How does a binder cover a surface where oily side chains lie right beside charged ones? Burying the first kind is usually rewarding, while stripping water from the second is costly unless a partner takes its place. That was the problem posed by a stretch of strands, loops and helices on a nucleotidyltransferase domain-containing protein from Rhodoferax. Every structure and binding effect I describe was predicted by computation, not measured.

The target was this: MKYGLPDHTVNQICAVLAQYPQVERAVLYGSRAKGNFKPGSDIDLTLHGLDLTQKLCNSIAEALDDLLLPYSIDLSVFAKLHHPELEAHIQRVGMVFFERDGRDL

The starting binder was this nanobody: QVQLVESGGGLVQAGGSLRLSCAASGFTYRPLYSAWYRQAPGKEREWVAAIGYRNGAAKYADSVKGRFTISRDNAKNTVYLQMNSLKPEDTAVYYCYVESLLHYWGQGTQVTVSA

Predicted complex (target, then binder):
């Protein structure tokens, strides 16, 4: 169990994210990062990567939807977020959900 | 605590060159990429160039392609912007940007290009 999610669920989400080399990191926030989630709480993820676009983010969201998980996944591109309150929240409780290896030979 | 320190700004005549530096420290999470932005008086902050840390790939705004070069020295945790063939339109405050867990900004360095 991680973030109140079965390990299998976390692994499925990460496997989708890994298929997109533009995704360098996914940061979890919201109730699952705070630890005050309910069983049906959303999975709030924001993506980091120099080459990420909103169009690509939408494609990733569709791929995550295709997993047919019993969760709503809220997906965004962090570089396009300009919400000081959300940034402060992420600073306090944000957790790295997925991180691509920093080496690419 | 994350710190970004820009340097290398100044006054230069059109056609001249400057090299900006941004020294970075204090990251808990590995930085993913750096960028330079600039803001002229009365204008919105605009993206200039970016460099990815994983593969060193560089990207440029159309207005600076062929004149500016972004580079990084991993050992010094420093990102550079070499600005050649400067124009009065390049006059702005230049900001270093690093993305890691959050957006991180430097305080800016003034570049002034006189006709």
């Amino acid at each position: 169990m991680k973030y109140g999610l079965p390990d299998h669920t976390v692994n499925q989400i990460c496997a989708v994210l890994a298929q997109y080399p533009q995704v360098e990191r996914a940061v979890l926030y919201g109730s699952r990062a705070k630890g005050n989630f309910k069983p049906g709480s959303d999975i709030d993820l924001t993506l980091h990567g120099l080459d990420l676009t909103q169009k690509l983010c939408n494609s990733i969201a569709e791929a995550l939807d295709d997993l047919l998980l019993p969760y709503s996944i809220d997906l965004s591109v962090f570089a396009k977020l300009h919400h000081p309150e959300l940034e402060a929240h992420i600073q306090r409780v944000g957790m790295v959900f997925f991180e691509r290896d920093g080496r690419d030979l | 605590q994350v710190q970004l320190v820009e340097s290398g700004g100044g006054l230069v005549q059109a056609g001249g060159s400057l090299r900006l530096s941004c020294a970075a420290s204090g990251f808990t999470y590995r930085p993913l990429y750096s960028a330079w932005y600039r803001q002229a008086p009365g204008k919105e902050r605009e993206w200039v160039a970016a460099i990815g840390y994983r593969n060193g790939a560089a990207k440029y705004a159309d207005s600076v392609k062929g004149r500016f070069t972004i580079s990084r020295d991993n050992a010094k945790n420093t990102v550079y912007l070499q600005m050649n063939s400067l124009k009065p339109e390049d006059t702005a405050v230049y900001y270093c940007y690093v993305e890691s867990l959050l957006h991180y900004w430097g305080q800016g360095t003034q570049v002034t290009v006189s006709a």

I number residues sequentially along each chain, without an antibody numbering scheme. Each variant was compared with the reference, meaning the best design up to that point.

We began with Leu102Arg, in the binder's CDR3, where the leucine rested against the target's helical residues Phe78, Glu87, Ile90 and Gln91. Applied to this binder, the substitution was predicted to be severely detrimental to binding. No reliable complex emerged. Although Glu87 offered an opposite charge, the phenylalanine and isoleucine probably made poor surroundings for a guanidinium group.

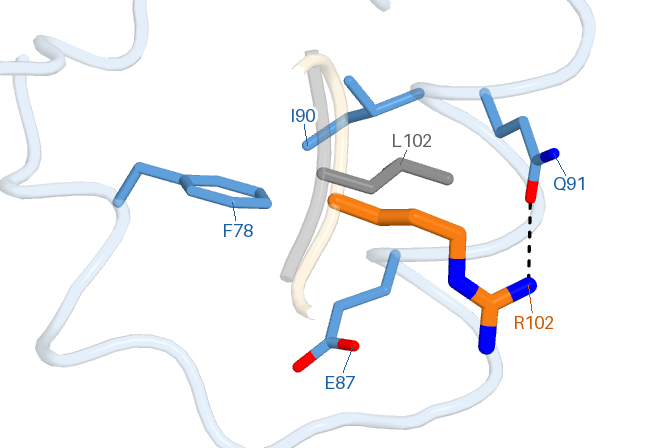
Leu102Arg is shown with target Phe78, Glu87, Ile90 and Gln91, with the old side chain gray, the new one orange and the target's residues blue. Only one of the repeated predictions is pictured each time, with dashes for its possible hydrogen bonds; the text goes by what most predictions agree on, which may be fewer bonds.

Next door came His103Val. The histidine lay against the target's Phe78 and Ala79 and hydrogen-bonded to the backbone of Phe78 and Leu81. In this variant, the binder's predicted hold on the target was far weaker. Its placement became uncertain, plausibly because a valine side chain can pack but cannot form hydrogen bonds.

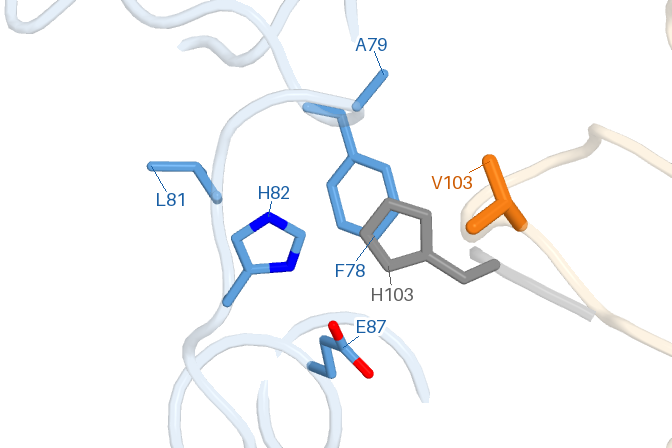
His103Val is shown with target Phe78, Ala79 and Leu81.

Arg54Ser took us to CDR2, where the arginine hydrogen-bonded to the backbone of the target's Pro21, in a loop. Owing to this substitution, the modelled complex weakened greatly. No dependable binding position was found; serine was presumably too short to reach that backbone.

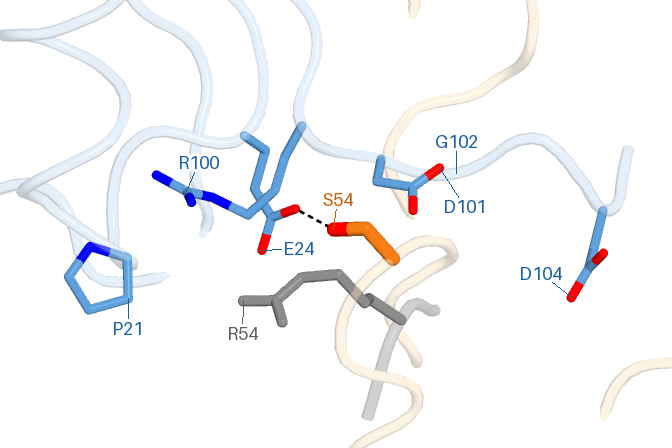
Arg54Ser is shown with target Pro21, Glu24 and Arg100.

Arg54Glu reversed the charge of that same partner of Pro21. This was predicted to be highly detrimental, and the binder again had no convincing placement. Glutamate cannot donate a hydrogen bond to a backbone carbonyl, and the target's nearby Glu24 may have repelled it.

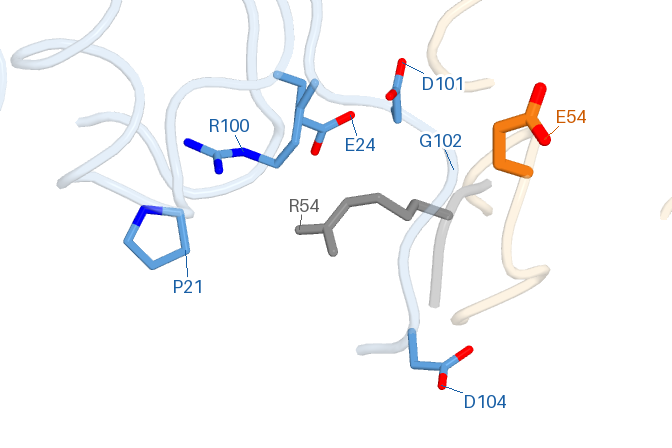
Arg54Glu is shown with target Pro21, Glu24 and Arg100.

Ala57Arg, also in CDR2, replaced an alanine that only grazed the target's Leu50. In this variant, the computed hold was stronger. The arginine formed a salt bridge with the target's loop residue Asp51, already paired with the binder's Lys59. It seemed to add a favorable charge interaction while giving up almost nothing. The variant became the reference.

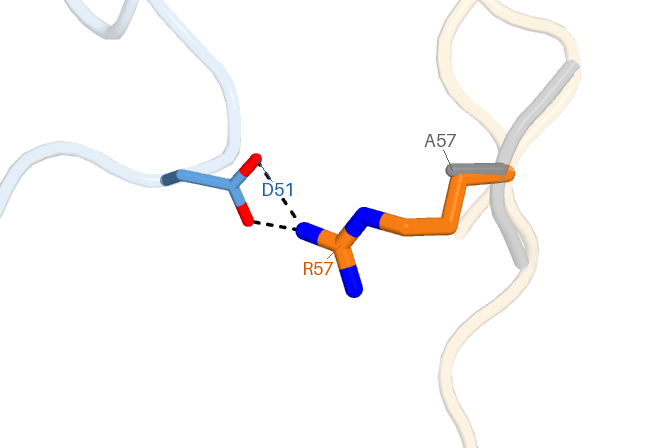
Ala57Arg is shown with target Asp51.

On that background came Arg54Tyr. Here the arginine bonded to the target's Pro21 backbone but also sat near the like-charged Arg100. Owing to the substitution, the predicted complex weakened sharply. Tyr54 made a backbone hydrogen bond with the target's Arg103, but the binder's Tyr33, Arg72 and Asn74 lost contacts with target Gly49, Asp104 and Leu105, respectively. Given the serine and glutamate results too, arginine's reach and charge appeared to outweigh any repulsion.

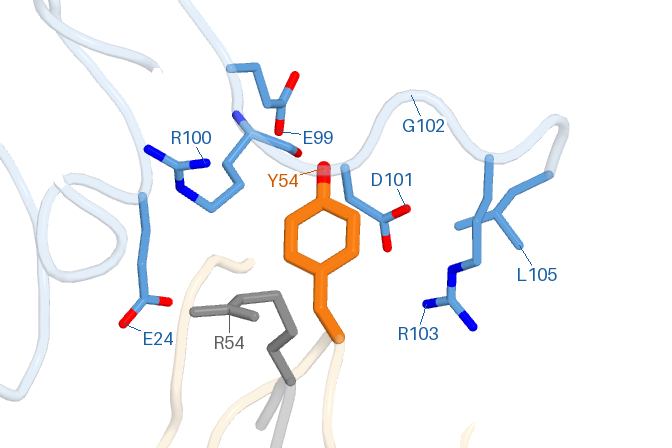
Arg54Tyr is shown with target Glu24, Arg100 and Arg103.

Glu99Leu altered a CDR3 glutamate that hydrogen-bonded to His48, on a target strand, and leaned on both His48 and Phe78. Applied to this binder, it was predicted to be very detrimental. The complex could not be modelled with confidence. Leucine offered bulk, but probably left the histidine without a polar partner.

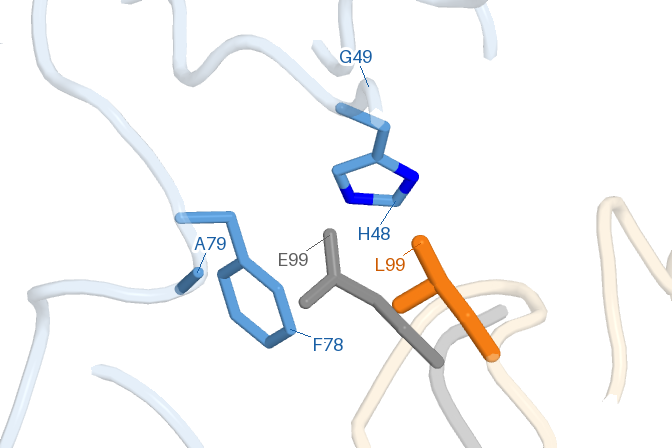
Glu99Leu is shown with target His48 and Phe78.

Ser100Gln changed the neighboring residue, which made backbone hydrogen bonds with the target's Arg25 and His48. In this variant, the expected hold was much weaker, with no trustworthy arrangement of the chains. Backbone bonds do not in themselves require serine, so my inference is that glutamine did not fit where the chains came so close.

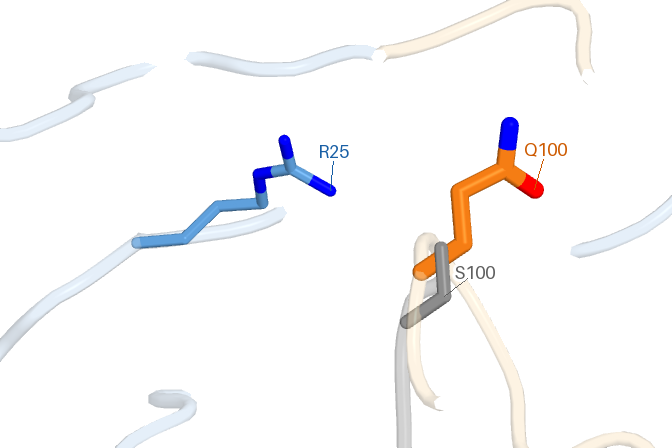
Ser100Gln is shown with target Arg25.

In CDR1, Leu32Gln replaced a leucine lying across the target's strand residues Glu24, Arg25 and His48. Owing to this change, the modelled complex weakened markedly. Glutamine kept those neighbors and added a hydrogen bond to the target's Glu99, while the binder's Tyr33 lost target Gly49 and its Arg72 lost target Asp104. Even charged residues have hydrocarbon stems, and a nonpolar side chain may have covered these better.

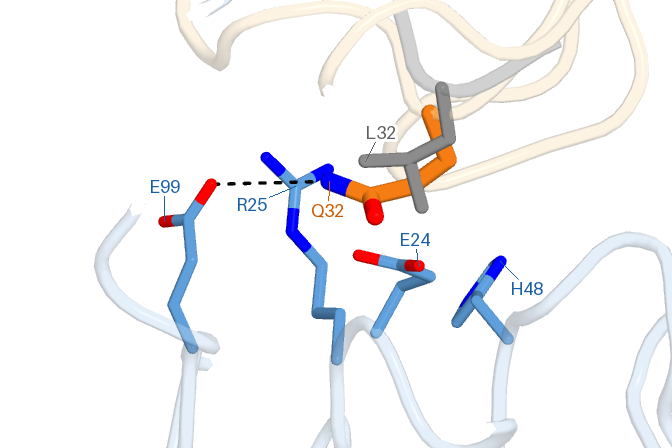
Leu32Gln is shown with target Glu24, Arg25, His48 and Glu99.

Tyr29Trp enlarged a CDR1 ring that sat on the target's strand residue Val96. The substitution was predicted to be detrimental to binding. Tryptophan touched the target's Arg25, Gly94 and Met95 as well as Val96, so the contacts did not explain the decline.

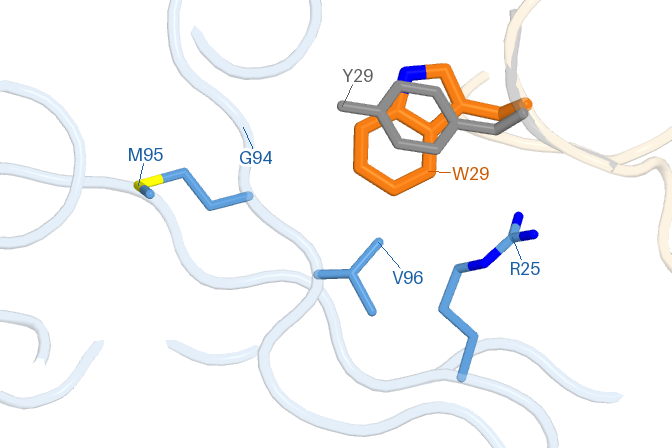
Tyr29Trp is shown with target Arg25, Gly94, Met95 and Val96.

Gly56Asp put a side chain on a CDR2 glycine that just brushed the target's Leu105. In this variant, the predicted hold was far weaker, and no credible pose was obtained. So faint a contact explained little. The loop may have needed glycine's backbone freedom, or had no place for an acid.

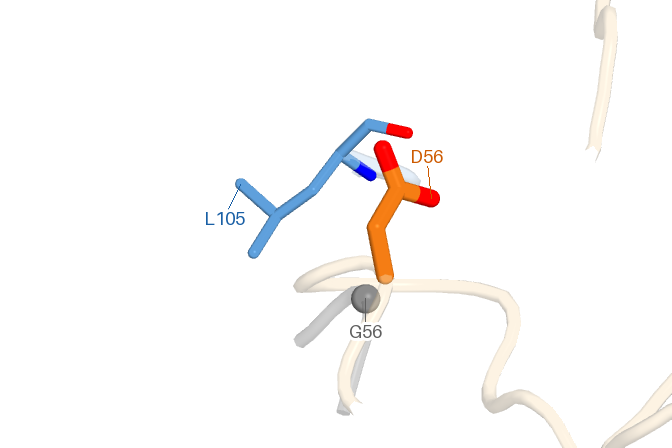
Gly56Asp is shown with target Leu105, the variant laid onto the earlier design's pose.

Leu102Trp returned us to the leucine nestled against the target's Phe78, Glu87, Ile90 and Gln91. Owing to the substitution, the computed complex weakened. Tryptophan gained Ala88 but lost Ile90. Its neighbors suffered too: the binder's Leu101 left Ile90, and His103 lost both Ala79 and its bond to the Leu81 backbone. The large ring apparently displaced the loop, suggesting that fit mattered here as well as hydrophobicity.

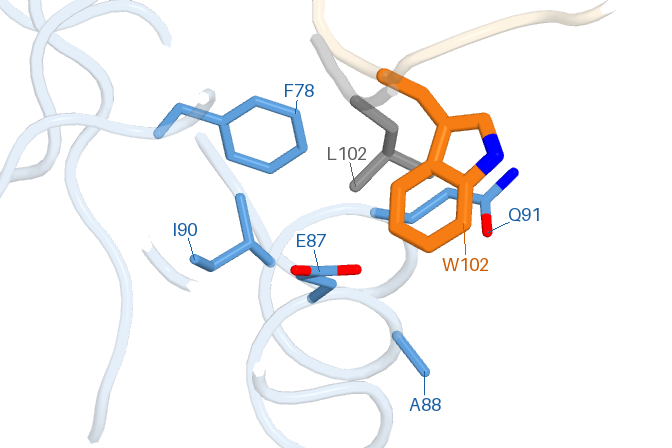
Leu102Trp is shown with target Phe78, Glu87, Ala88, Ile90 and Gln91.

Leu32Ile moved the branch point of the side chain lying on the target's Glu24, Arg25 and His48. Applied to this binder, it was predicted to be beneficial. Isoleucine kept those contacts and reached Gly49, perhaps fitting more snugly while staying nonpolar. The binder's Arg72 and Asn74 lost their links to target Asp104 and Leu105, so those appeared dispensable. The new reference carried Leu32Ile/Ala57Arg.

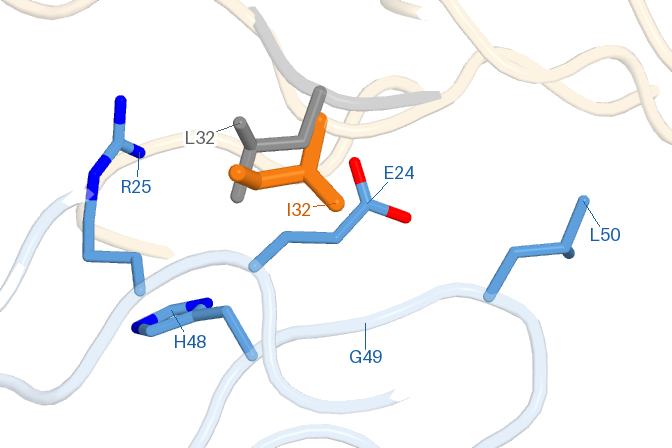
Leu32Ile is shown with target Glu24, Arg25, His48 and Gly49.

Tyr29Asp exchanged the ring on the target's Val96 for a small acid. In this variant, the modelled hold was weaker. Aspartate left Val96 and made only glancing contact with Arg25, and the binder's Arg54 no longer lay against target Arg100. Lost nonpolar cover was a likely cause, although tryptophan had shown that a ring alone was not enough.

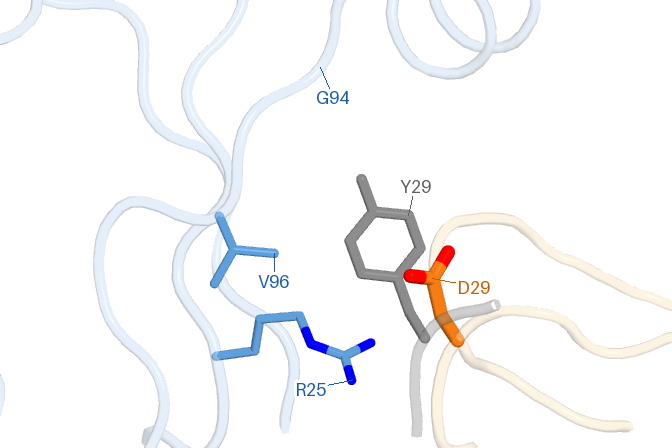
Tyr29Asp is shown with target Arg25, Gly94 and Val96.

Ile32Asp placed a charge where isoleucine covered the target's Glu24, Arg25, His48 and Gly49. Owing to this substitution, the predicted complex weakened drastically. Aspartate still touched Glu24 and His48 and bonded to the Gly49 backbone, but its charge sat close to that of Glu24. The binder's Glu99 picked up target Ala79, while Ser100 lost its backbone bond to Arg25 and Leu102 lost Phe78. As with glutamine, a new hydrogen bond seemed poor compensation for nonpolar packing, and repulsion probably added to the cost.

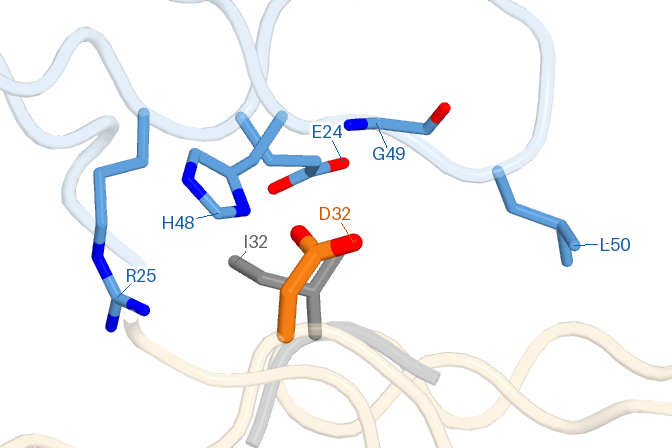
Ile32Asp is shown with target Glu24, Arg25, His48 and Gly49.

Glu99Asp shortened the binder's acid that bonded to target His48 and touched Phe78. This was predicted to be beneficial for binding. Aspartate kept the hydrogen bond and packing with His48 but let go of Phe78. Set beside the leucine result, that suggested the polar partnership was what counted, and the shorter chain may have held it with less flexibility to surrender. The substitution joined the reference.

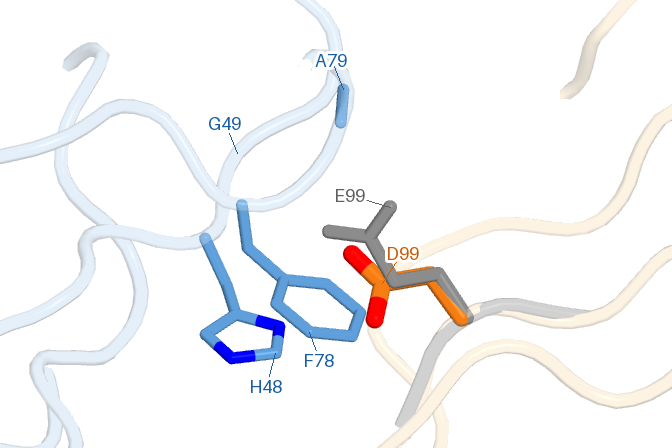
Glu99Asp is shown with target His48 and Phe78.

Leu101Ala trimmed a CDR3 leucine that spanned the target's Val27, on a strand, and Ile90, on a helix. In this variant, the computed hold was much weaker. Alanine merely skimmed the target's Arg25, His48, Phe78 and Ile90. The binder's Leu102 also lost Phe78 and Glu87, and His103 lost Ala79, as though the leucine had been anchoring the whole loop.

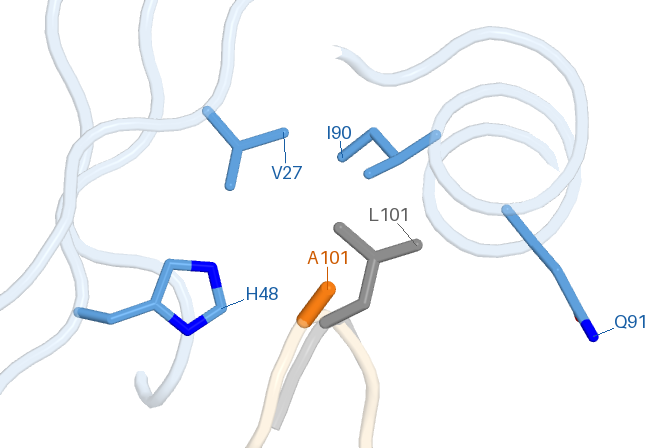
Leu101Ala is shown with target Val27, His48 and Ile90.

The best design overall was therefore Leu32Ile/Ala57Arg/Glu99Asp. It was predicted to bind far better than the starting nanobody, with a confidently modelled interface. In that model, the binder's Arg54 formed a salt bridge with target Glu24, its Arg30 paired with target Glu99, and its Tyr53 rested on target Leu105.

Its sequence was this: QVQLVESGGGLVQAGGSLRLSCAASGFTYRPIYSAWYRQAPGKEREWVAAIGYRNGRAKYADSVKGRFTISRDNAKNTVYLQMNSLKPEDTAVYYCYVDSLLHYWGQGTQVTVSA

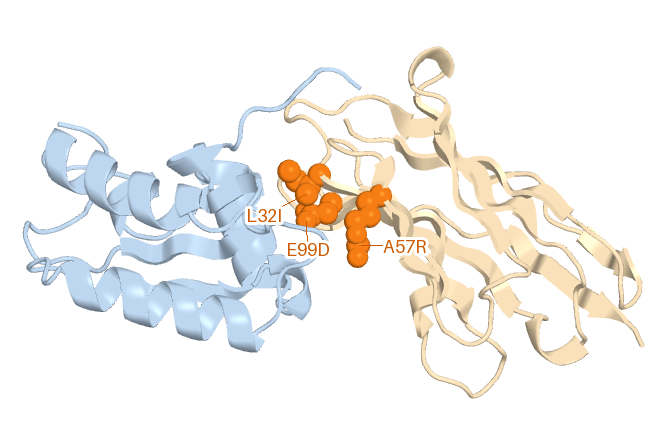
The whole final complex is shown with the target pale blue, the binder pale orange and the side chains that differ from the start as orange spheres.

So what did this target want from a binder? In CDR3, the predictions favored a short acid at 99 for the target's His48, and a small residue at 100, where backbone bonds reached Arg25 and His48. They favored leucines at 101 and 102 for the patch around Val27, Phe78 and Ile90, and a hydrogen-bonding histidine at 103 for the backbone near Leu81.

In CDR1, they favored a branched nonpolar residue at 32, isoleucine above leucine, and tyrosine at 29 over the target's Val96. In CDR2, they favored glycine at 56 and arginines at 54 and 57, facing the target's Glu24 and Asp51. The binder's Tyr33, Ala50 and Lys59 also met the loop around Leu50, but were never varied.

The predictions argued against polar or charged replacements at 32 and 102, against acids at 29, 54 and 56, and against purely nonpolar side chains at 99 and 103. They also disfavored extra bulk at 29, 100 and 102, and shrinking 101. An added contact often accompanied weaker predicted binding; the favored designs kept the nonpolar packing intact and gave the polar groups beside it suitable partners.